# Designing a minibinder against a Rieske protein

The target is a Rieske (2Fe-2S) domain-containing protein from Rhodoplanes sp. Z2-YC6860.

Target sequence: MSDQTIAPEPQSAEAVVEPAWQLLDDVNPATAEFPALARVGDERILVFKIGDGFRGVERGCPHQQRSLHDAFLQGNETMIRCRWHNYVFRLRDGKSVNCPGFKLKVFDVKLENGALLARRAA

Starting binder, 65 residues: QFHYYENYQPTDEELEFMVRYEDENPEEYERILRRLERRARREGLSQEEFNYEWYLIFRELRRRQ

Predicted complex (target, then binder):
Amino acid sequence: MSDQTIAPEPQSAEAVVEPAWQLLDDVNPATAEFPALARVGDERILVFKIGDGFRGVERGCPHQQRSLHDAFLQGNETMIRCRWHNYVFRLRDGKSVNCPGFKLKVFDVKLENGALLARRAA
Amino acid sequence: QFHYYENYQPTDEELEFMVRYEDENPEEYERILRRLERRARREGLSQEEFNYEWYLIFRELRRRQ
Repeated sequence: MSDQTIAPEPQSAEAVVEPAWQLLDDVNPATAEFPALARVGDERILVFKIGDGFRGVERGCPHQQRSLHDAFLQGNETMIRCRWHNYVFRLRDGKSVNCPGFKLKVFDVKLENGALLARRAA
Repeated sequence: QFHYYENYQPTDEELEFMVRYEDENPEEYERILRRLERRARREGLSQEEFNYEWYLIFRELRRRQ
């Protein structure tokens, strides 16, 4: 009685695929000044030091692509404000606070074995 | 140069209220957004005008607490 048979192909248990971690090989975490400019694939990002960890954002504000290198961190480092037009975004998920219709690309960043790794956050 | 965005920049407390309002009242938050979006299309509001109206709505909601 073999009925492994028509055992259907096992479906992937995870329907959601997280992006792979990418090495930020253009940032030395031991010597860098933060926020630090880095590259993830084709994207330029800024890595901010947040508490004991890190958070990345796309370099250009979604409004008019002004650099966020001099942005302000607000709300106990939970929000980022572009200084040019004061658009505010949540660092956790990039959702706008005061500018509905815009969303900031944000990146998970971790320190592992002396190197920074990044991936686009969901 | 028009400076009303600079004159109304929300404080940290106002921004935190807007975030908390979404977290605690997600359905009402969405209704407010859809209503303002419909108005913006109908009246041709600029992005700056839209953002100011959004701020005024939450300023009033916060005042009522």

The site combines strand residues, including Gln74, Met79, Tyr87, Val88 and Arg90, with loops, notably Lys95 through Phe102. Every structure and effect described here is a model's prediction, plausible but never measured. All mutations are in the binder, and each variant is compared with the parent sequence, the best design so far.

1. Is it true that mutating glutamate 6 to valine and glutamate 22 to serine leaves binding unaffected? No, predicted binding drops sharply, and the model cannot place the binder with confidence. Loop residue Glu6 only grazes the target's Asn86, but Glu22, in helix 1, forms salt bridges with its Arg90 and Lys95. Short, uncharged serine cannot replace those, making it the likelier culprit.

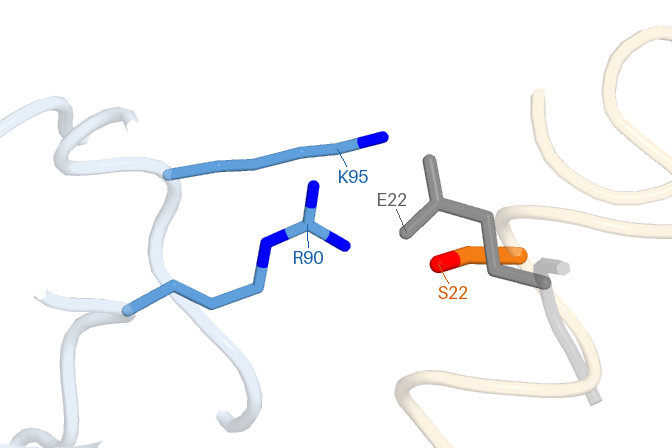
Glutamate 22 to serine beside Arg90 and Lys95, with the old side chain gray, the new one orange and target residues blue. Dashes in these pictures mark polar contacts in a single prediction; a bond that most other predictions lack is treated as absent in the text.

2. Does tyrosine 55 to valine make a better, worse or equivalent binder? A better one, the model predicts. Tyr55, in helix 3, has no steady target contact, and valine just brushes the target's Asn98, too little to explain the gain. This variant becomes the parent sequence.

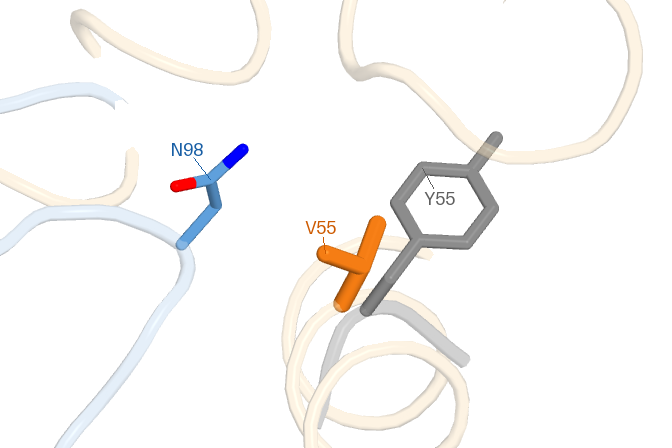
Tyrosine 55 to valine, with the target's Asn98.

3. Would you expect leucine 15 to phenylalanine to help the binder engage? No, it should hinder engagement greatly. Leu15, in helix 1, rests on the target's hydrophobic Met79, Val88 and Val97. Phenylalanine keeps these contacts and adds Asn98, but the binder's Asp12 loses its hydrogen bond to the target's Gln74. The larger ring may nudge the helix out of position.

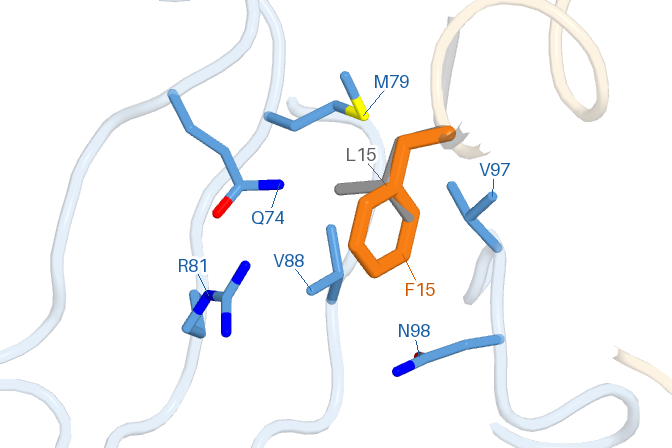
Leucine 15 to phenylalanine among the target's Gln74, Met79, Val88, Val97 and Asn98.

4. How does a variant with glutamate 22 to glutamine and aspartate 23 to glutamate bind? Far more weakly in the prediction, with no reliable placement. In the parent sequence, Glu22 pairs with the target's Arg90 and Lys95, and Asp23 with its Arg90 and Arg92. One mutation removes a charge and the other lengthens an acidic side chain; either could upset this network.

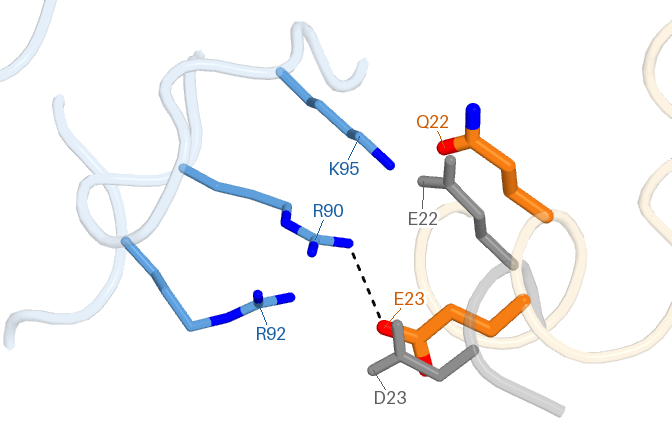
Glutamate 22 to glutamine and aspartate 23 to glutamate, with the target's Arg90, Arg92 and Lys95.

5. Is binding unchanged by glutamine 47 to glutamate and tryptophan 54 to leucine, both in helix 3? No, it is predicted to fall steeply. Glu47 keeps glutamine's contact with the target's Phe102 and adds a hydrogen bond to Tyr87. Trp54 hydrogen-bonds to the target's Val97 backbone and lies against Asn98 and Pro100, whereas leucine reaches only Pro100. Losing the indole probably outweighs the new hydrogen bonds here and at the binder's Tyr8 and Pro10, though its Asp23 also loses the target's Arg92.

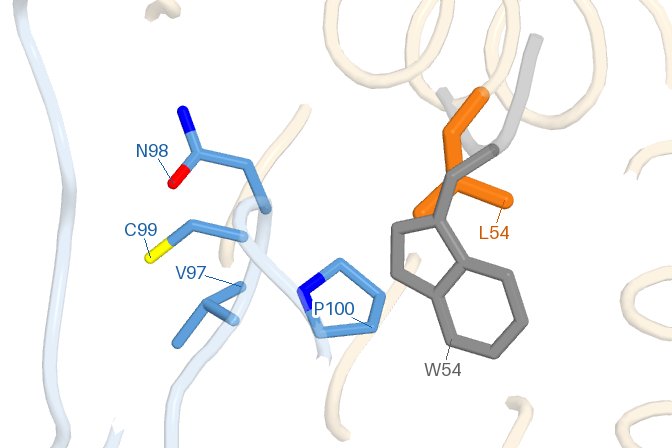
Tryptophan 54 to leucine beside the target's Val97, Asn98, Cys99 and Pro100.

6. Is aspartate 12 to serine better, worse or equivalent? About equivalent, by prediction, so the parent sequence stays. Both side chains hydrogen-bond from helix 1 to the target's Gln74, suggesting that a short polar group suffices without the charge.

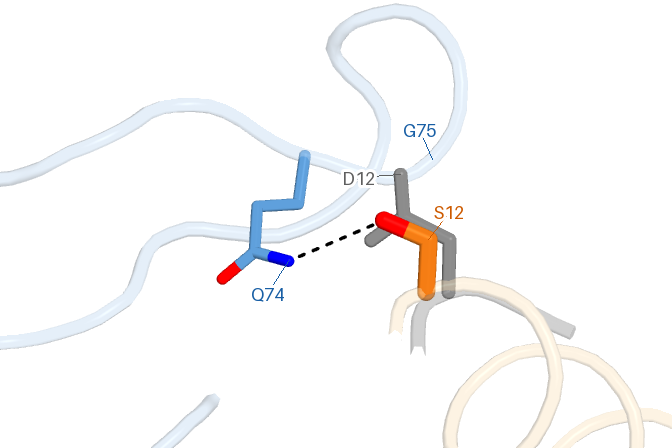
Aspartate 12 to serine, with the target's Gln74 and Gly75.

7. Should glutamate 16 to aspartate and methionine 18 to valine aid engagement? No, they are expected to hinder it severely, leaving the binder's position uncertain. Glu16 skims the target's Gly75 and Met79, while Met18 lies against its Val97. Both replacements are shorter and less favorable in a helix, so lost reach or a less stable helix 1 could be responsible.

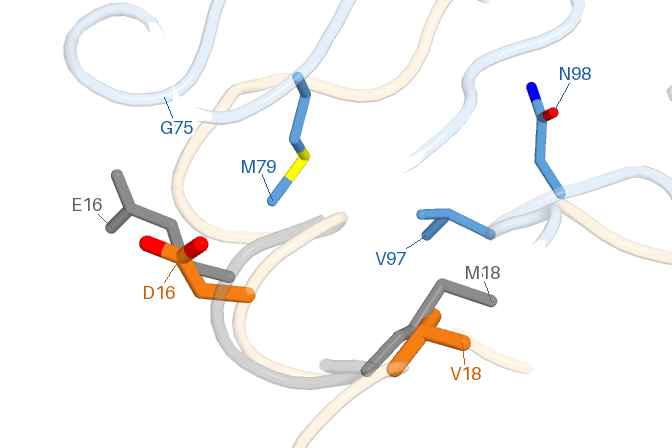
Glutamate 16 to aspartate and methionine 18 to valine, with the target's Gly75, Met79, Val97 and Asn98.

8. How does the histidine 3 to asparagine variant compare? Its modelled binding is much the same, and the mutation is not kept. Neither residue, in the binder's N-terminal loop, holds a steady contact with the target.

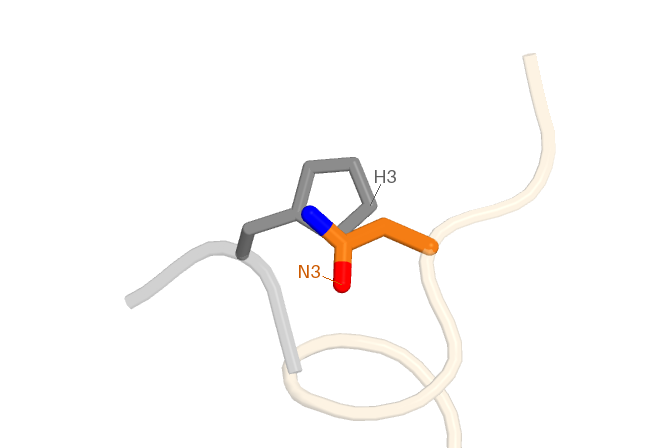
Histidine 3 to asparagine, with the old binder laid onto the new pose and no target residue close enough to draw.

9. Do proline 10 to alanine and aspartate 12 to glutamine leave binding as it is? No, predicted binding drops. Loop residue Pro10 sits against the target's Asn98; alanine instead makes a backbone hydrogen bond to Arg81. Gln12 loses the hydrogen bond to the target's Gln74 and merely grazes it and Gly75. Glutamine may be too long where aspartate and serine fit, though losing proline's rigidity could also matter.

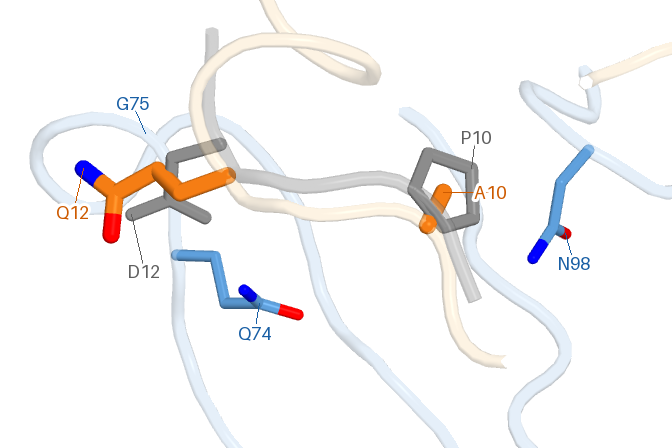
Proline 10 to alanine and aspartate 12 to glutamine, with the target's Gln74, Gly75 and Asn98.

10. Do methionine 18 to tyrosine and asparagine 51 to isoleucine give a better, worse or equivalent binder? A far worse one in the model, which finds no convincing arrangement. Asn51, in helix 3, hydrogen-bonds to the target's Tyr87 and touches Cys99, and isoleucine's side chain cannot make that bond. Tyrosine may also fit the target's Val97 less well than flexible methionine. The effects cannot be separated.

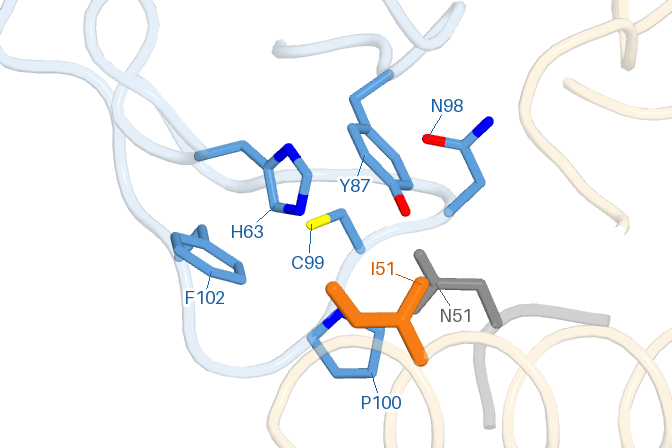
Asparagine 51 to isoleucine among the target's Tyr87, Asn98, Cys99, Pro100 and Phe102.

11. Would leucine 15 to aspartate and glutamate 22 to tryptophan help? No, they should badly hinder engagement, and no dependable pose emerges. Aspartate would put a charge against the target's hydrophobic Met79, Val88 and Val97, while tryptophan removes the acid that pairs with its Arg90 and Lys95. Either mismatch might be enough.

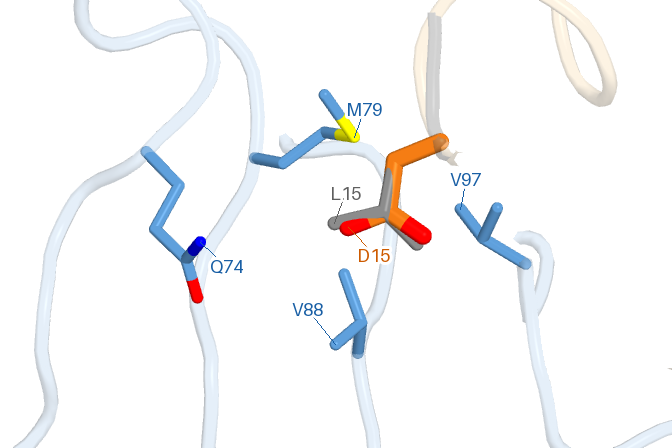
Leucine 15 to aspartate, with the variant laid onto the earlier pose beside the target's Gln74, Met79, Val88 and Val97.

12. How does the tyrosine 5 to glutamate variant bind? About as the parent sequence does, the model says, so it is set aside. This loop position has no lasting target contact either way, which probably explains its tolerance.

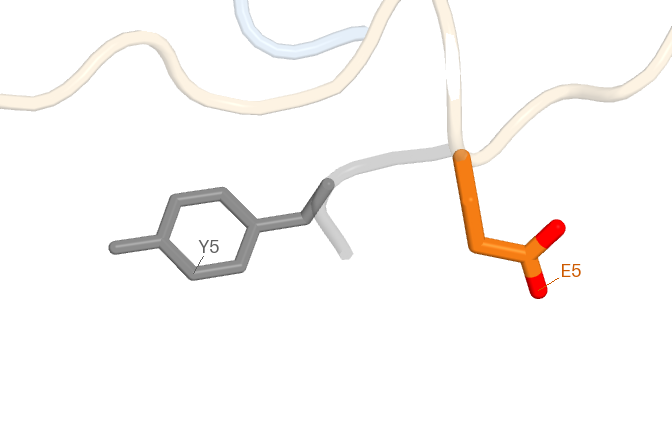
Tyrosine 5 to glutamate, with the old binder laid onto the new pose and no target residue near enough to show.

13. Is binding indifferent to glutamine 9 to arginine and glutamate 37 to arginine? No, predicted binding rises. Loop residue Arg9 keeps glutamine's contact with the target's Asn86 and also lies against Arg81, despite their like charges. In helix 2, Arg37 brushes the target's Pro100 and Gly101, where glutamate had no steady contact. The binder's Asn7 also gains packing on the target's His85 and a backbone hydrogen bond to Asn86, so a better-seated loop may contribute. Both mutations join the parent sequence.

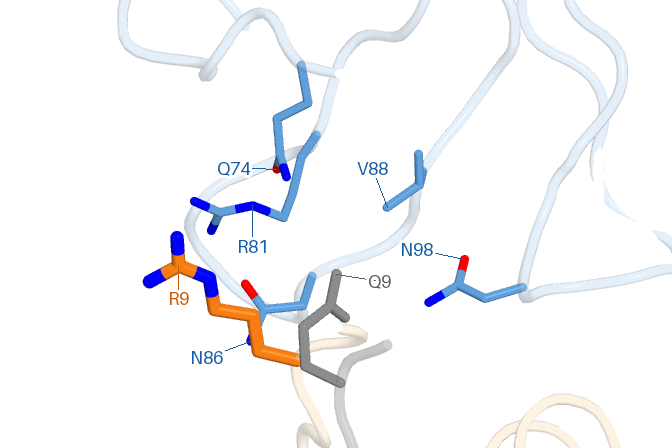
Glutamine 9 to arginine, with the target's Gln74, Arg81, Asn86, Val88 and Asn98.

14. Where do leucine 15 to serine and glutamine 47 to isoleucine leave the binder? Far worse off, by prediction. Ile47 touches the target's Phe102 as glutamine does, but Ser15 keeps only Met79, losing Val88 and Val97. The binder's Val19 also loses the target's Val97, and its Asn7 loses His85. Extra packing from helix 3 does not compensate, probably because serine leaves the hydrophobic patch underfilled.

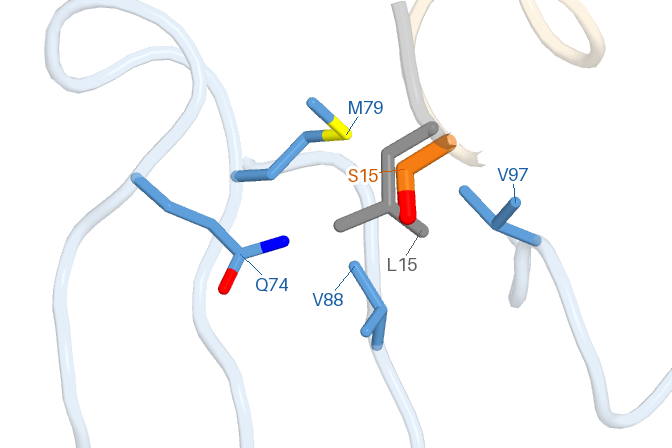
Leucine 15 to serine, with the target's Gln74, Met79, Val88 and Val97.

15. Would you expect asparagine 7 to threonine to help? No, it should hinder engagement. Threonine still meets the target's His85, but the backbone hydrogen bond to Asn86 disappears. Its branched side chain may favor a different loop shape.

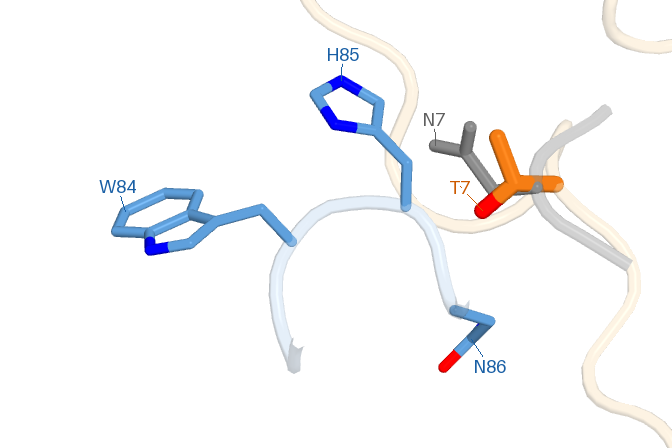
Asparagine 7 to threonine beside the target's Trp84, His85 and Asn86.

16. How does a variant with glutamate 16 to leucine and glutamate 53 to glutamine bind? More tightly, the model predicts. Leu16 settles against the target's Gly75 and Met79, which glutamate only skims, while position 53, in helix 3, still has no steady contact. The binder's Asp12 gains a hydrogen bond to the target's Gly75 backbone, and its Val55 packs against Asn98. Wider hydrophobic coverage is a plausible cause, though the mutations are not tested separately. Both are kept.

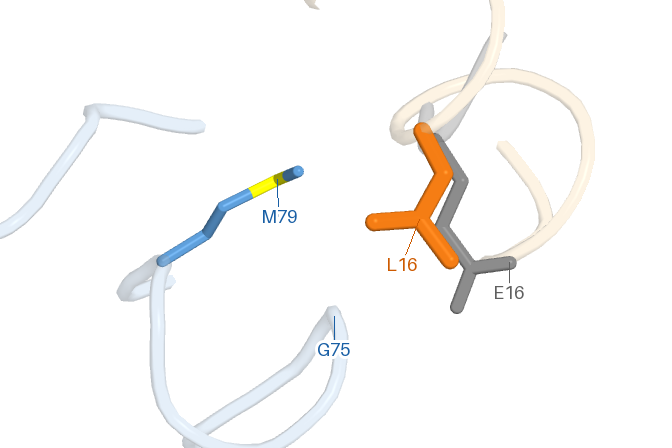
Glutamate 16 to leucine, with the target's Gly75 and Met79.

This variant is the best overall, predicted to bind far better than the start and with a confidently modelled interface. It carries Arg9, Leu16, Arg37, Gln53 and Val55.

Final sequence: QFHYYENYRPTDEELLFMVRYEDENPEEYERILRRLRRRARREGLSQEEFNYQWVLIFRELRRRQ

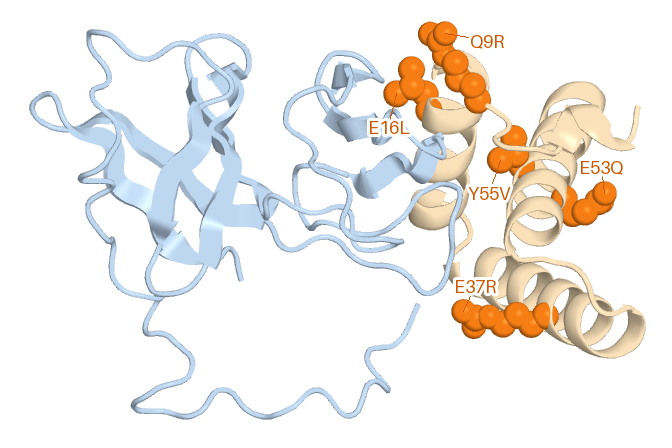
The final complex, with the target pale blue, the binder pale orange and side chains that differ from the start as orange spheres.

What does this target want? The predictions favor a hydrophobic face on helix 1: leucine at 15 against the target's Met79, Val88 and Val97, flanked by Leu16, Met18 and Val19. Polar contacts frame it, with a short hydrogen-bonding residue at 12 for the target's Gln74 and acids at 22 and 23 for its basic patch around Arg90 and Lys95.

On helix 3, they favor Trp54 against the target's Val97 to Pro100 loop, Asn51 bonded to its Tyr87, and valine over tyrosine at 55. In the binder's N-terminal loop, Asn7 and Arg9 hold the target's His85 and Asn86 region, while positions 3 and 5 appear tolerant.

The models argue against a bulky ring at 15 or threonine at 7. With less certainty, since these changes come paired with others, they also disfavor a polar residue at 15, replacing Met18, removing the charge at 22, and giving up the hydrogen-bonding side chains at 51 and 54.